# Fitting a helical minibinder to a Borreliaceae adenylate cyclase

The surface this binder covers on adenylate cyclase from Borreliaceae spans strands, neighboring loops and a helical stretch near the end of the chain. It mixes oily side chains with small polar groups and charged residues. The binder is a 78-residue miniprotein that meets this surface with its first two helices.

The target, possibly one domain of the full protein: MFEIELKAFIPKNKLKKILKLANQKFKFIKEEIKNDTYYSNTEKIIRIRKFNTSEEIVTFKIQSLENDIEINREIEFKVDQINNFIFFLEEMNFKILYKKIKKSLIYQKGNLNIEINDIENLGFYLEIEKIIYDKNELSLAKTEIYETIKEFKLQNNIEKKSYFELILANQFKG

The starting binder: GMTFAELKFELKKLVQFVMFLYVFAKNHSKETREFIMNVYLKYKDIYDNKVDDLSVEELEKAVEELREKVKKIEKLIQ

In silico complex, binder last:
């Protein structure tokens, strides 16, 4: 299973037009608010995501190289006593790496997941993702995602930096 | 020896590790934190924009140079 994703910065003066386009052309799924805290011991990253519904999900991400292909696997689970789990992480030498609050409007275009995101203290971003199961589909998936970004006229606003990198850049400036 | 794909993956992992070291060095001097950030920015740029145009030998050299810089950073923040 391969996750293919691109994101693009949305200038504030384009936001209304982009929302209008998404509402006209794609299926609206839901709105979510995600409050994320990332923990790391330099080897592993664990995310605790709290939704606006108060649900909390732990995500453990595993990166590997298999037959020259990068594989990203996400293991997700709930915990009954989140404060005890946080204490466990701290005792295992995990420290807070960063925090992120994301308000998402979620749309679907066929098999593409489309998010229009308000990232607190960073601004607005379009994120487009496709999950594929055959590495031979990689090139087609990238093209499909890029053409969808181009439908929004954001092809010159593609952001290769992760949200973590963008958050750090803001903190380094300040 | 390592293949091109294995070296590229190693470079990615090392660049990620430098970024983690930057965050964990938050209580260190501005000079130390700037050094770590400059290492990150140089090798992140290589990985993002240049890596696919490198020979295996050039990539191997970049990985070894970054490993040496990681060792230096670890001594600085120990």
């Amino acid at each position: 299973m391969f996750e293919i994703e691109l994101k693009a910065f949305i200038p504030k003066n384009k936001l209304k037009k982009i929302l209008k386009l998404a509402n006209q052309k794609f299926k609206f799924i839901k709105e979510e608010i995600k409050n994320d805290t990332y923990y790391s011991n330099t080897e592993k990253i664990i995310r605790i995501r709290k939704f606006n519904t108060s649900e909390e999900i732990v995500t453990f991400k595993i990166q590997s190289l298999e037959n020259d292909i990068e594989i990203n696997r996400e293991i997700e689970f709930k915990v009954d006593q989140i404060n005890n789990f946080i204490f466990f992480l701290e005792e295992m030498n995990f420290k807070i790496l960063y925090k992120k609050i994301k308000k998402s409007l979620i749309y679907q275009k066929g098999n593409l997941n489309i998010e229009i995101n308000d990232i607190e203290n960073l601004g607005f971003y379009l994120e487009i993702e496709k999950i594929i199961y055959d590495k031979n589909e990689l090139s087609l998936a990238k093209t499909e995602i890029y053409e969808t970004i181009k439908e929004f006229k954001l092809q010159n606003n593609i952001e290769k930096k992760s949200y973590f990198e963008l958050i750090l850049a803001n903190q380094f400036k300040g | 020896g390592m293949t091109f794909a294995e070296l590229k993956f190693e470079l990615k992992k090392l660049v990620q590790f430098v970024m983690f070291l930057y965050v964990f060095a938050k209580n260190h001097s501005k000079e130390t934190r700037e050094f770590i950030m400059n290492v990150y920015l140089k090798y992140k740029d290589i990985y993002d924009n240049k890596v696919d145009d490198l020979s295996v030998e050039e990539l191997e050299k970049a990985v070894e140079e970054l490993r040496e810089k990681v060792k230096k950073i670890e001594k600085l923040i120990q």

All structures and binding outcomes here are predictions from a modelled interface, with nothing measured. Each candidate makes one mutation in the parent, meaning the best binder so far, and is compared with it.

## 1. Phe9→Ser

Phe9, in the binder's first helix, rests against the target's Gln63, Ser64, Leu65 and Glu70. If Phe9→Ser goes ahead, the parent is predicted to remain the better binder.

The candidate has no reliable placement on the target. Serine probably leaves empty most of the space that the ring filled.

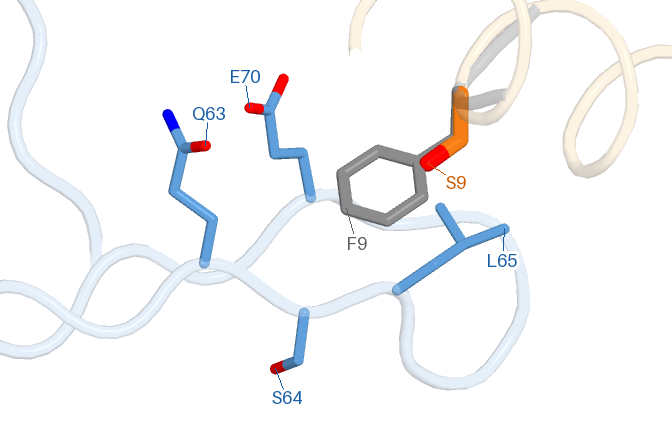
Phe9→Ser laid onto the parent's pose, with the old side chain gray, the new one orange, and target Gln63, Ser64, Leu65 and Glu70 blue. In every panel, a dashed line is a polar contact in that particular model; the text follows the consensus of the predictions, so the two can differ.

## 2. Phe9→Ala

Alanine replaces the same ring, which lies across target Leu65 and its neighbors. For Phe9→Ala, the model expects binding to fall, so Phe9 stays.

Again the binding pose is uncertain. Alanine is nonpolar and suits a helix, which suggests that those qualities cannot make up for the lost surface area.

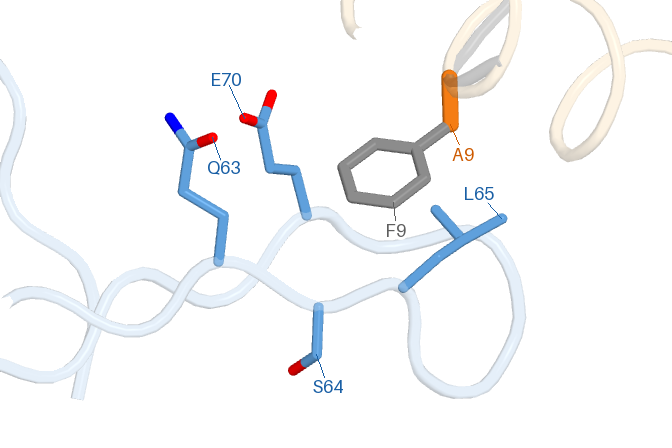
Phe9→Ala overlaid on the parent's pose beside target Gln63, Ser64, Leu65 and Glu70.

## 3. Phe9→Asn

This mutation puts a polar amide where Phe9 meets the target's strand residues. With Phe9→Asn, the predicted interaction is undermined, and the parent stands.

No dependable pose emerges. Asparagine is larger than serine or alanine, but all three lack the broad hydrophobic face that this patch seems to favor.

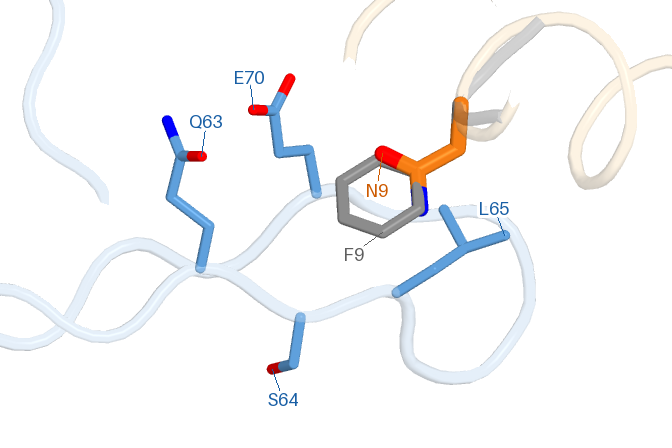
Phe9→Asn placed on the parent's pose, with target Gln63, Ser64, Leu65 and Glu70.

## 4. Gln16→Arg

Farther along the first helix, Gln16 only grazes target Gln63. As a variant of the parent, Gln16→Arg is predicted to be about as effective a binder, and it is not carried forward.

Arginine forms a hydrogen bond to Gln63, while binder Lys12 stops packing against target Glu70. The gain and the loss may roughly cancel.

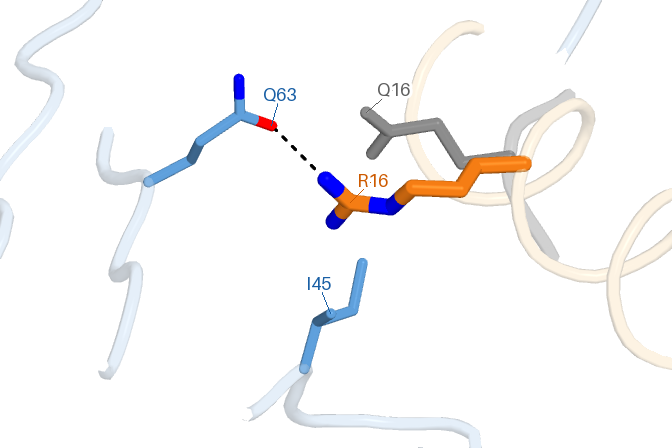
Gln16→Arg near target Ile45 and Gln63.

## 5. Val23→Lys

Val23, also in the first helix, nestles against the target's Leu97 and Phe164. The Val23→Lys variant is expected to lose affinity, so valine remains.

The model cannot place this candidate with confidence. A long, charged side chain is probably a poor fit where a compact one sat between oily neighbors.

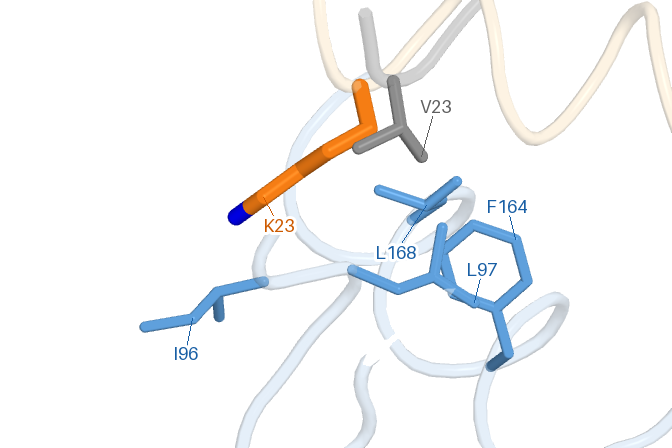
Val23→Lys among target Ile96, Leu97, Phe164 and Leu168.

## 6. Val23→Leu

Leucine adds one carbon to the side chain touching target Leu97 and Phe164, and moves its branch outward. If this mutation is made, the parent is predicted to bind better, and Val23 is again retained.

The pose is unresolved here too. Since leucine is also hydrophobic, size or shape is the likelier problem, and that could apply to lysine as well.

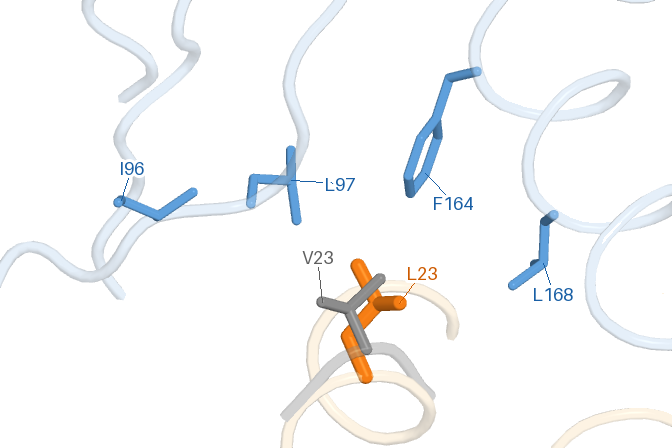
Val23→Leu with target Ile96, Leu97, Phe164 and Leu168.

## 7. Gln16→Ser

Serine shortens the binder's Gln16, which lightly brushes target Gln63. For Gln16→Ser, the model expects binding to drop, leaving the parent in place.

There is no trustworthy pose, and so faint an original contact hardly explains the result. Given that arginine is tolerated, the reach of a long polar side chain may matter.

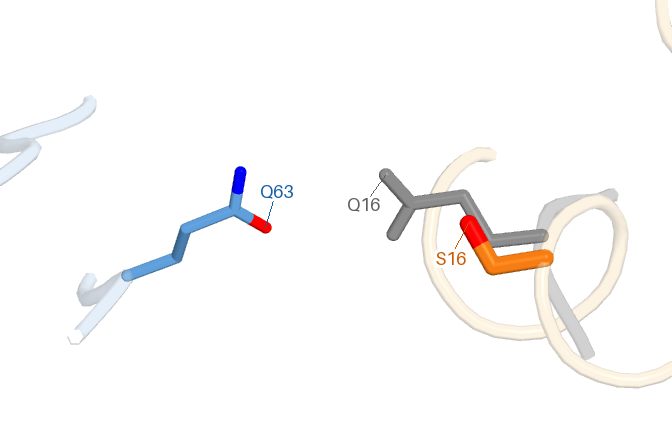
Gln16→Ser beside target Gln63.

## 8. Met19→Gly

Met19 projects from the first helix onto Phe164 and Leu168 in the target's helical stretch, and glycine removes its side chain entirely. With Met19→Gly, the predicted interaction is greatly reinforced. This candidate becomes the parent.

Gly19 scarcely reaches those residues, but the binder's second helix engages differently. Its Tyr40 now packs against target Leu168 and Phe172, and its Leu41 meets Phe172, while its Glu34 loses that contact. Methionine may have acted as a spacer, holding the second helix away. Glycine usually costs helix stability, but here the room appears to be worth more.

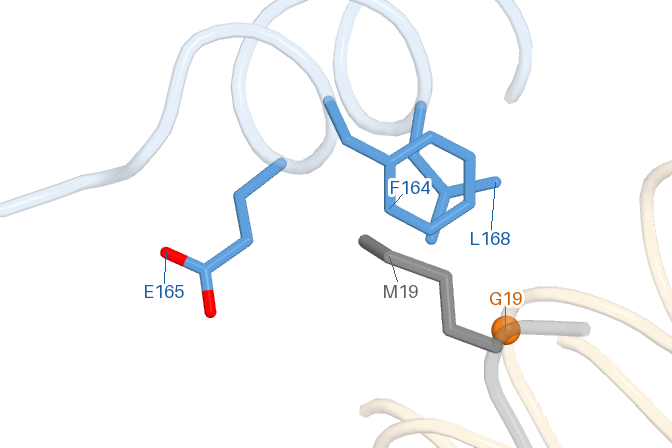
Met19→Gly facing target Phe164, Glu165 and Leu168.

## 9. Gln16→Tyr

In the new parent, Gln16 makes a hydrogen bond to target Gln63. As a variant of this parent, Gln16→Tyr is predicted to be a weaker binder and is set aside.

Tyrosine gives up Gln63, hydrogen bonds to target Ser162 and Glu165, and leans on Phe164 and Glu165. Binder Tyr22 also gains a hydrogen bond to the backbone of target Gln171. These added contacts do not explain the decline. Taken with arginine and serine, the result suggests that position 16 favors a flexible polar chain able to reach Gln63.

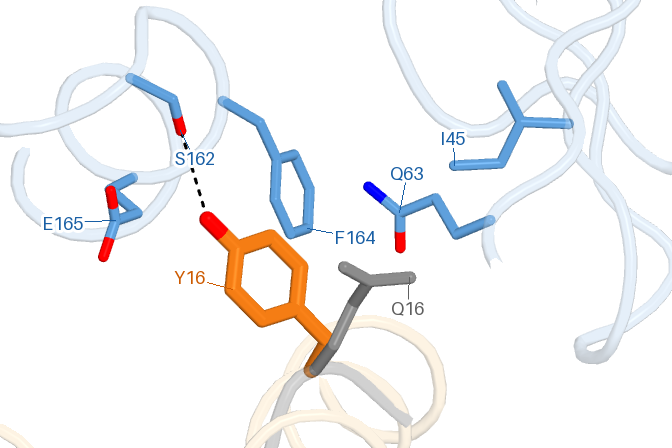
Gln16→Tyr with target Ile45, Gln63, Ser162, Phe164 and Glu165.

## 10. Thr3→Arg

Thr3 sits in the loop before the binder's first helix, just within reach of target Asp68. The Thr3→Arg variant is computed to lose affinity, so threonine stays.

Despite its opposite charge, arginine makes no lasting contact with Asp68 or any other target residue. The contacts offer little explanation, though threonine often caps the start of a helix and that role could be lost.

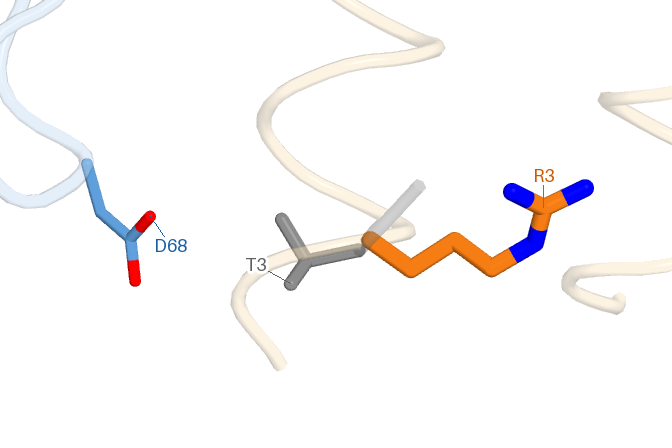
Thr3→Arg near target Asp68.

## 11. Phe17→Gln

Phe17, in the first helix, lies against Thr42 in a target loop. If Phe17→Gln goes ahead, the parent is predicted to be outperformed as a binder. Gln17 is carried forward alongside Gly19.

Glutamine keeps the packing against Thr42 and adds a hydrogen bond to it, and binder Leu21 now touches Thr42 too. A flexible amide plausibly suits this small, hydroxyl-bearing residue better than a bulky ring does.

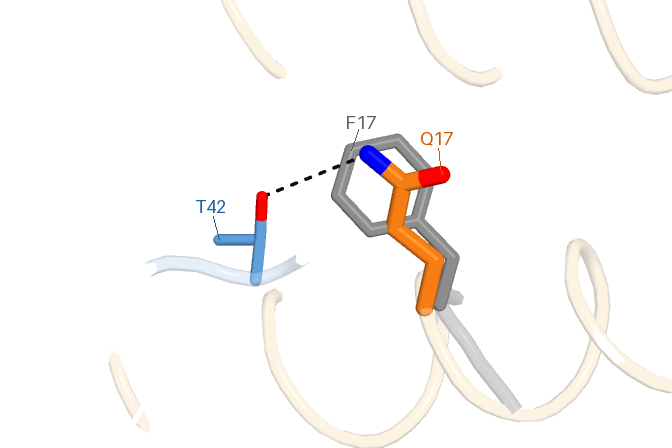
Phe17→Gln beside target Thr42.

## 12. Phe20→His

Phe20 reaches from the first helix into the middle of the site, touching target Thr42, Ile45, Leu97 and Phe164. For Phe20→His, the model expects binding to rise, and His20 joins the parent.

Histidine keeps all those partners and also packs against target Ser40 and hydrogen bonds to it. Binder Gln17 loses its hydrogen bond to Thr42. The trade probably pays because histidine retains a flat ring while offering a polar nitrogen to the serine.

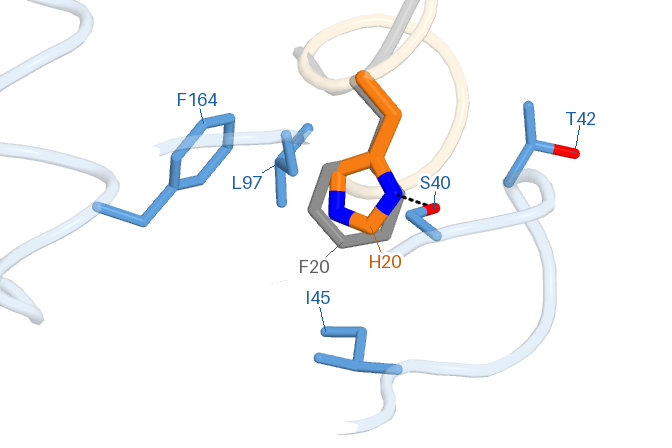
Phe20→His among target Ser40, Thr42, Ile45, Leu97 and Phe164.

## 13. Tyr47→His

Tyr47, in the binder's second helix, makes only glancing contact with target Glu70. With Tyr47→His, the modelled interaction is essentially undisturbed, and the parent keeps tyrosine.

Histidine has no persistent target contact, although binder Lys44 gains packing against target Glu165. Position 47 seems too peripheral for this swap to matter.

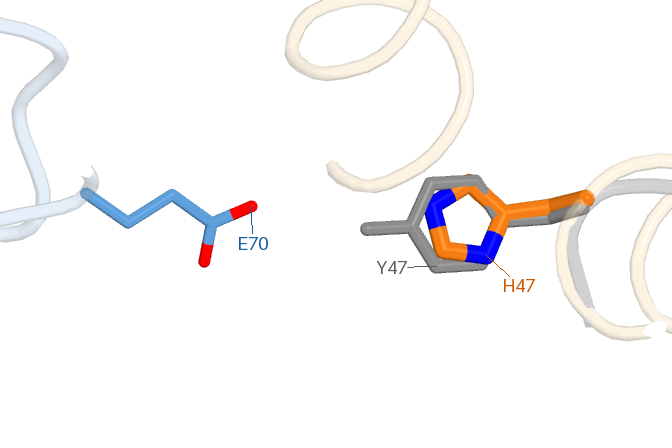
Tyr47→His near target Glu70.

## 14. Gly19→Met

This mutation restores methionine where Gly19 skims target Phe164 and Leu168. As a variant of the parent, Gly19→Met is predicted to be a weaker binder, so glycine remains.

Methionine contacts target Phe164, Glu165 and Leu168, but binder Tyr40 and Leu41 lose the packing they gained in candidate 8. This reversal supports the spacer interpretation, now with Gln17 and His20 present.

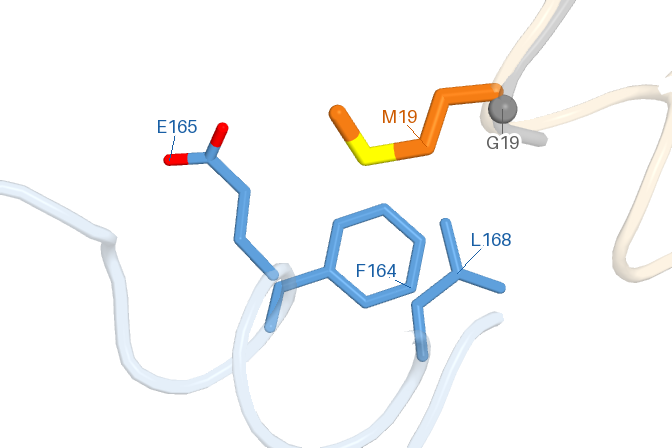
Gly19→Met facing target Phe164, Glu165 and Leu168.

## 15. Leu66→Ala

Leu66 lies in the binder's third helix and has no consistent contact with the target. The Leu66→Ala variant is expected to keep roughly the parent's affinity, and it is not adopted.

Alanine is likewise out of contact, which probably accounts for the neutral result.

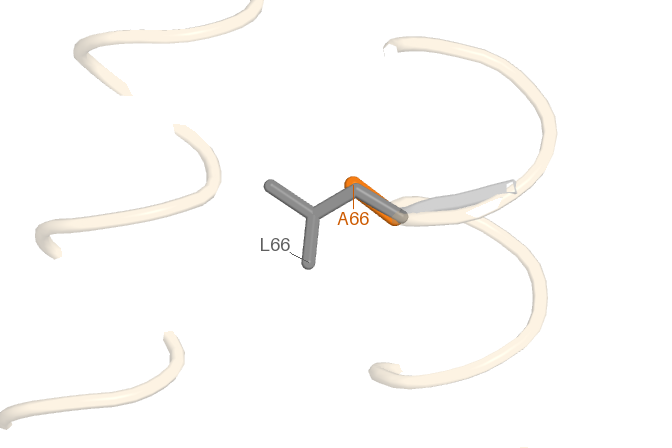
Leu66→Ala, with no target residue close enough to draw.

## What this target wants from a binder

The best design carries Phe17→Gln, Met19→Gly and Phe20→His. It is predicted to bind far better than the starting binder, and its interface is modelled with confidence.

Its sequence: GMTFAELKFELKKLVQQVGHLYVFAKNHSKETREFIMNVYLKYKDIYDNKVDDLSVEELEKAVEELREKVKKIEKLIQ

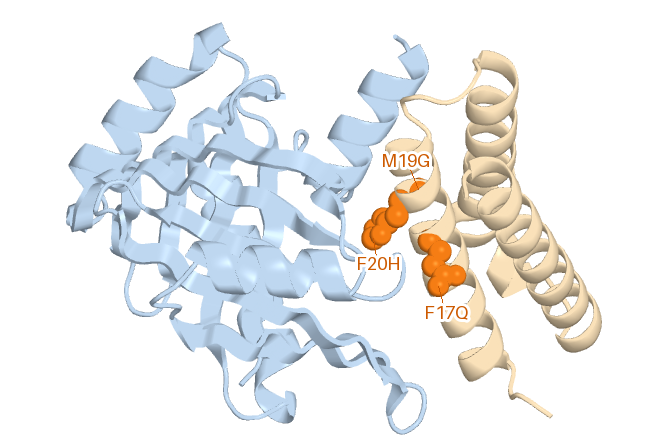
The final complex, with the target pale blue, the binder pale orange, and side chains that differ from the start as orange spheres.

The predictions favor an interface carried mainly by the binder's first helix. Position 9 does best with a broad hydrophobic ring against target Gln63, Ser64, Leu65 and Glu70, and position 23 with compact valine against target Leu97 and Phe164. Near the target's hydroxyl groups, side chains that can both pack and hydrogen bond are preferred: histidine at binder position 20 for Ser40, and glutamine at 17 beside Thr42. Position 16 appears to suit a long, flexible polar residue.

At binder position 19, the predictions favor glycine over methionine, apparently because the space lets Tyr40 and Leu41 of the second helix settle onto the target's Leu168 and Phe172 patch. Modelled salt bridges from binder Lys12 to target Glu70 and from binder Lys44 to target Glu165 add to the interface, though no candidate mutates them.

The predictions argue against shrinking binder Phe9, lengthening Val23, putting serine or tyrosine at 16, or replacing Thr3 with arginine. They also favor judging a side chain by its effect on the whole interface, since one that gains contacts of its own can cost its neighbors theirs.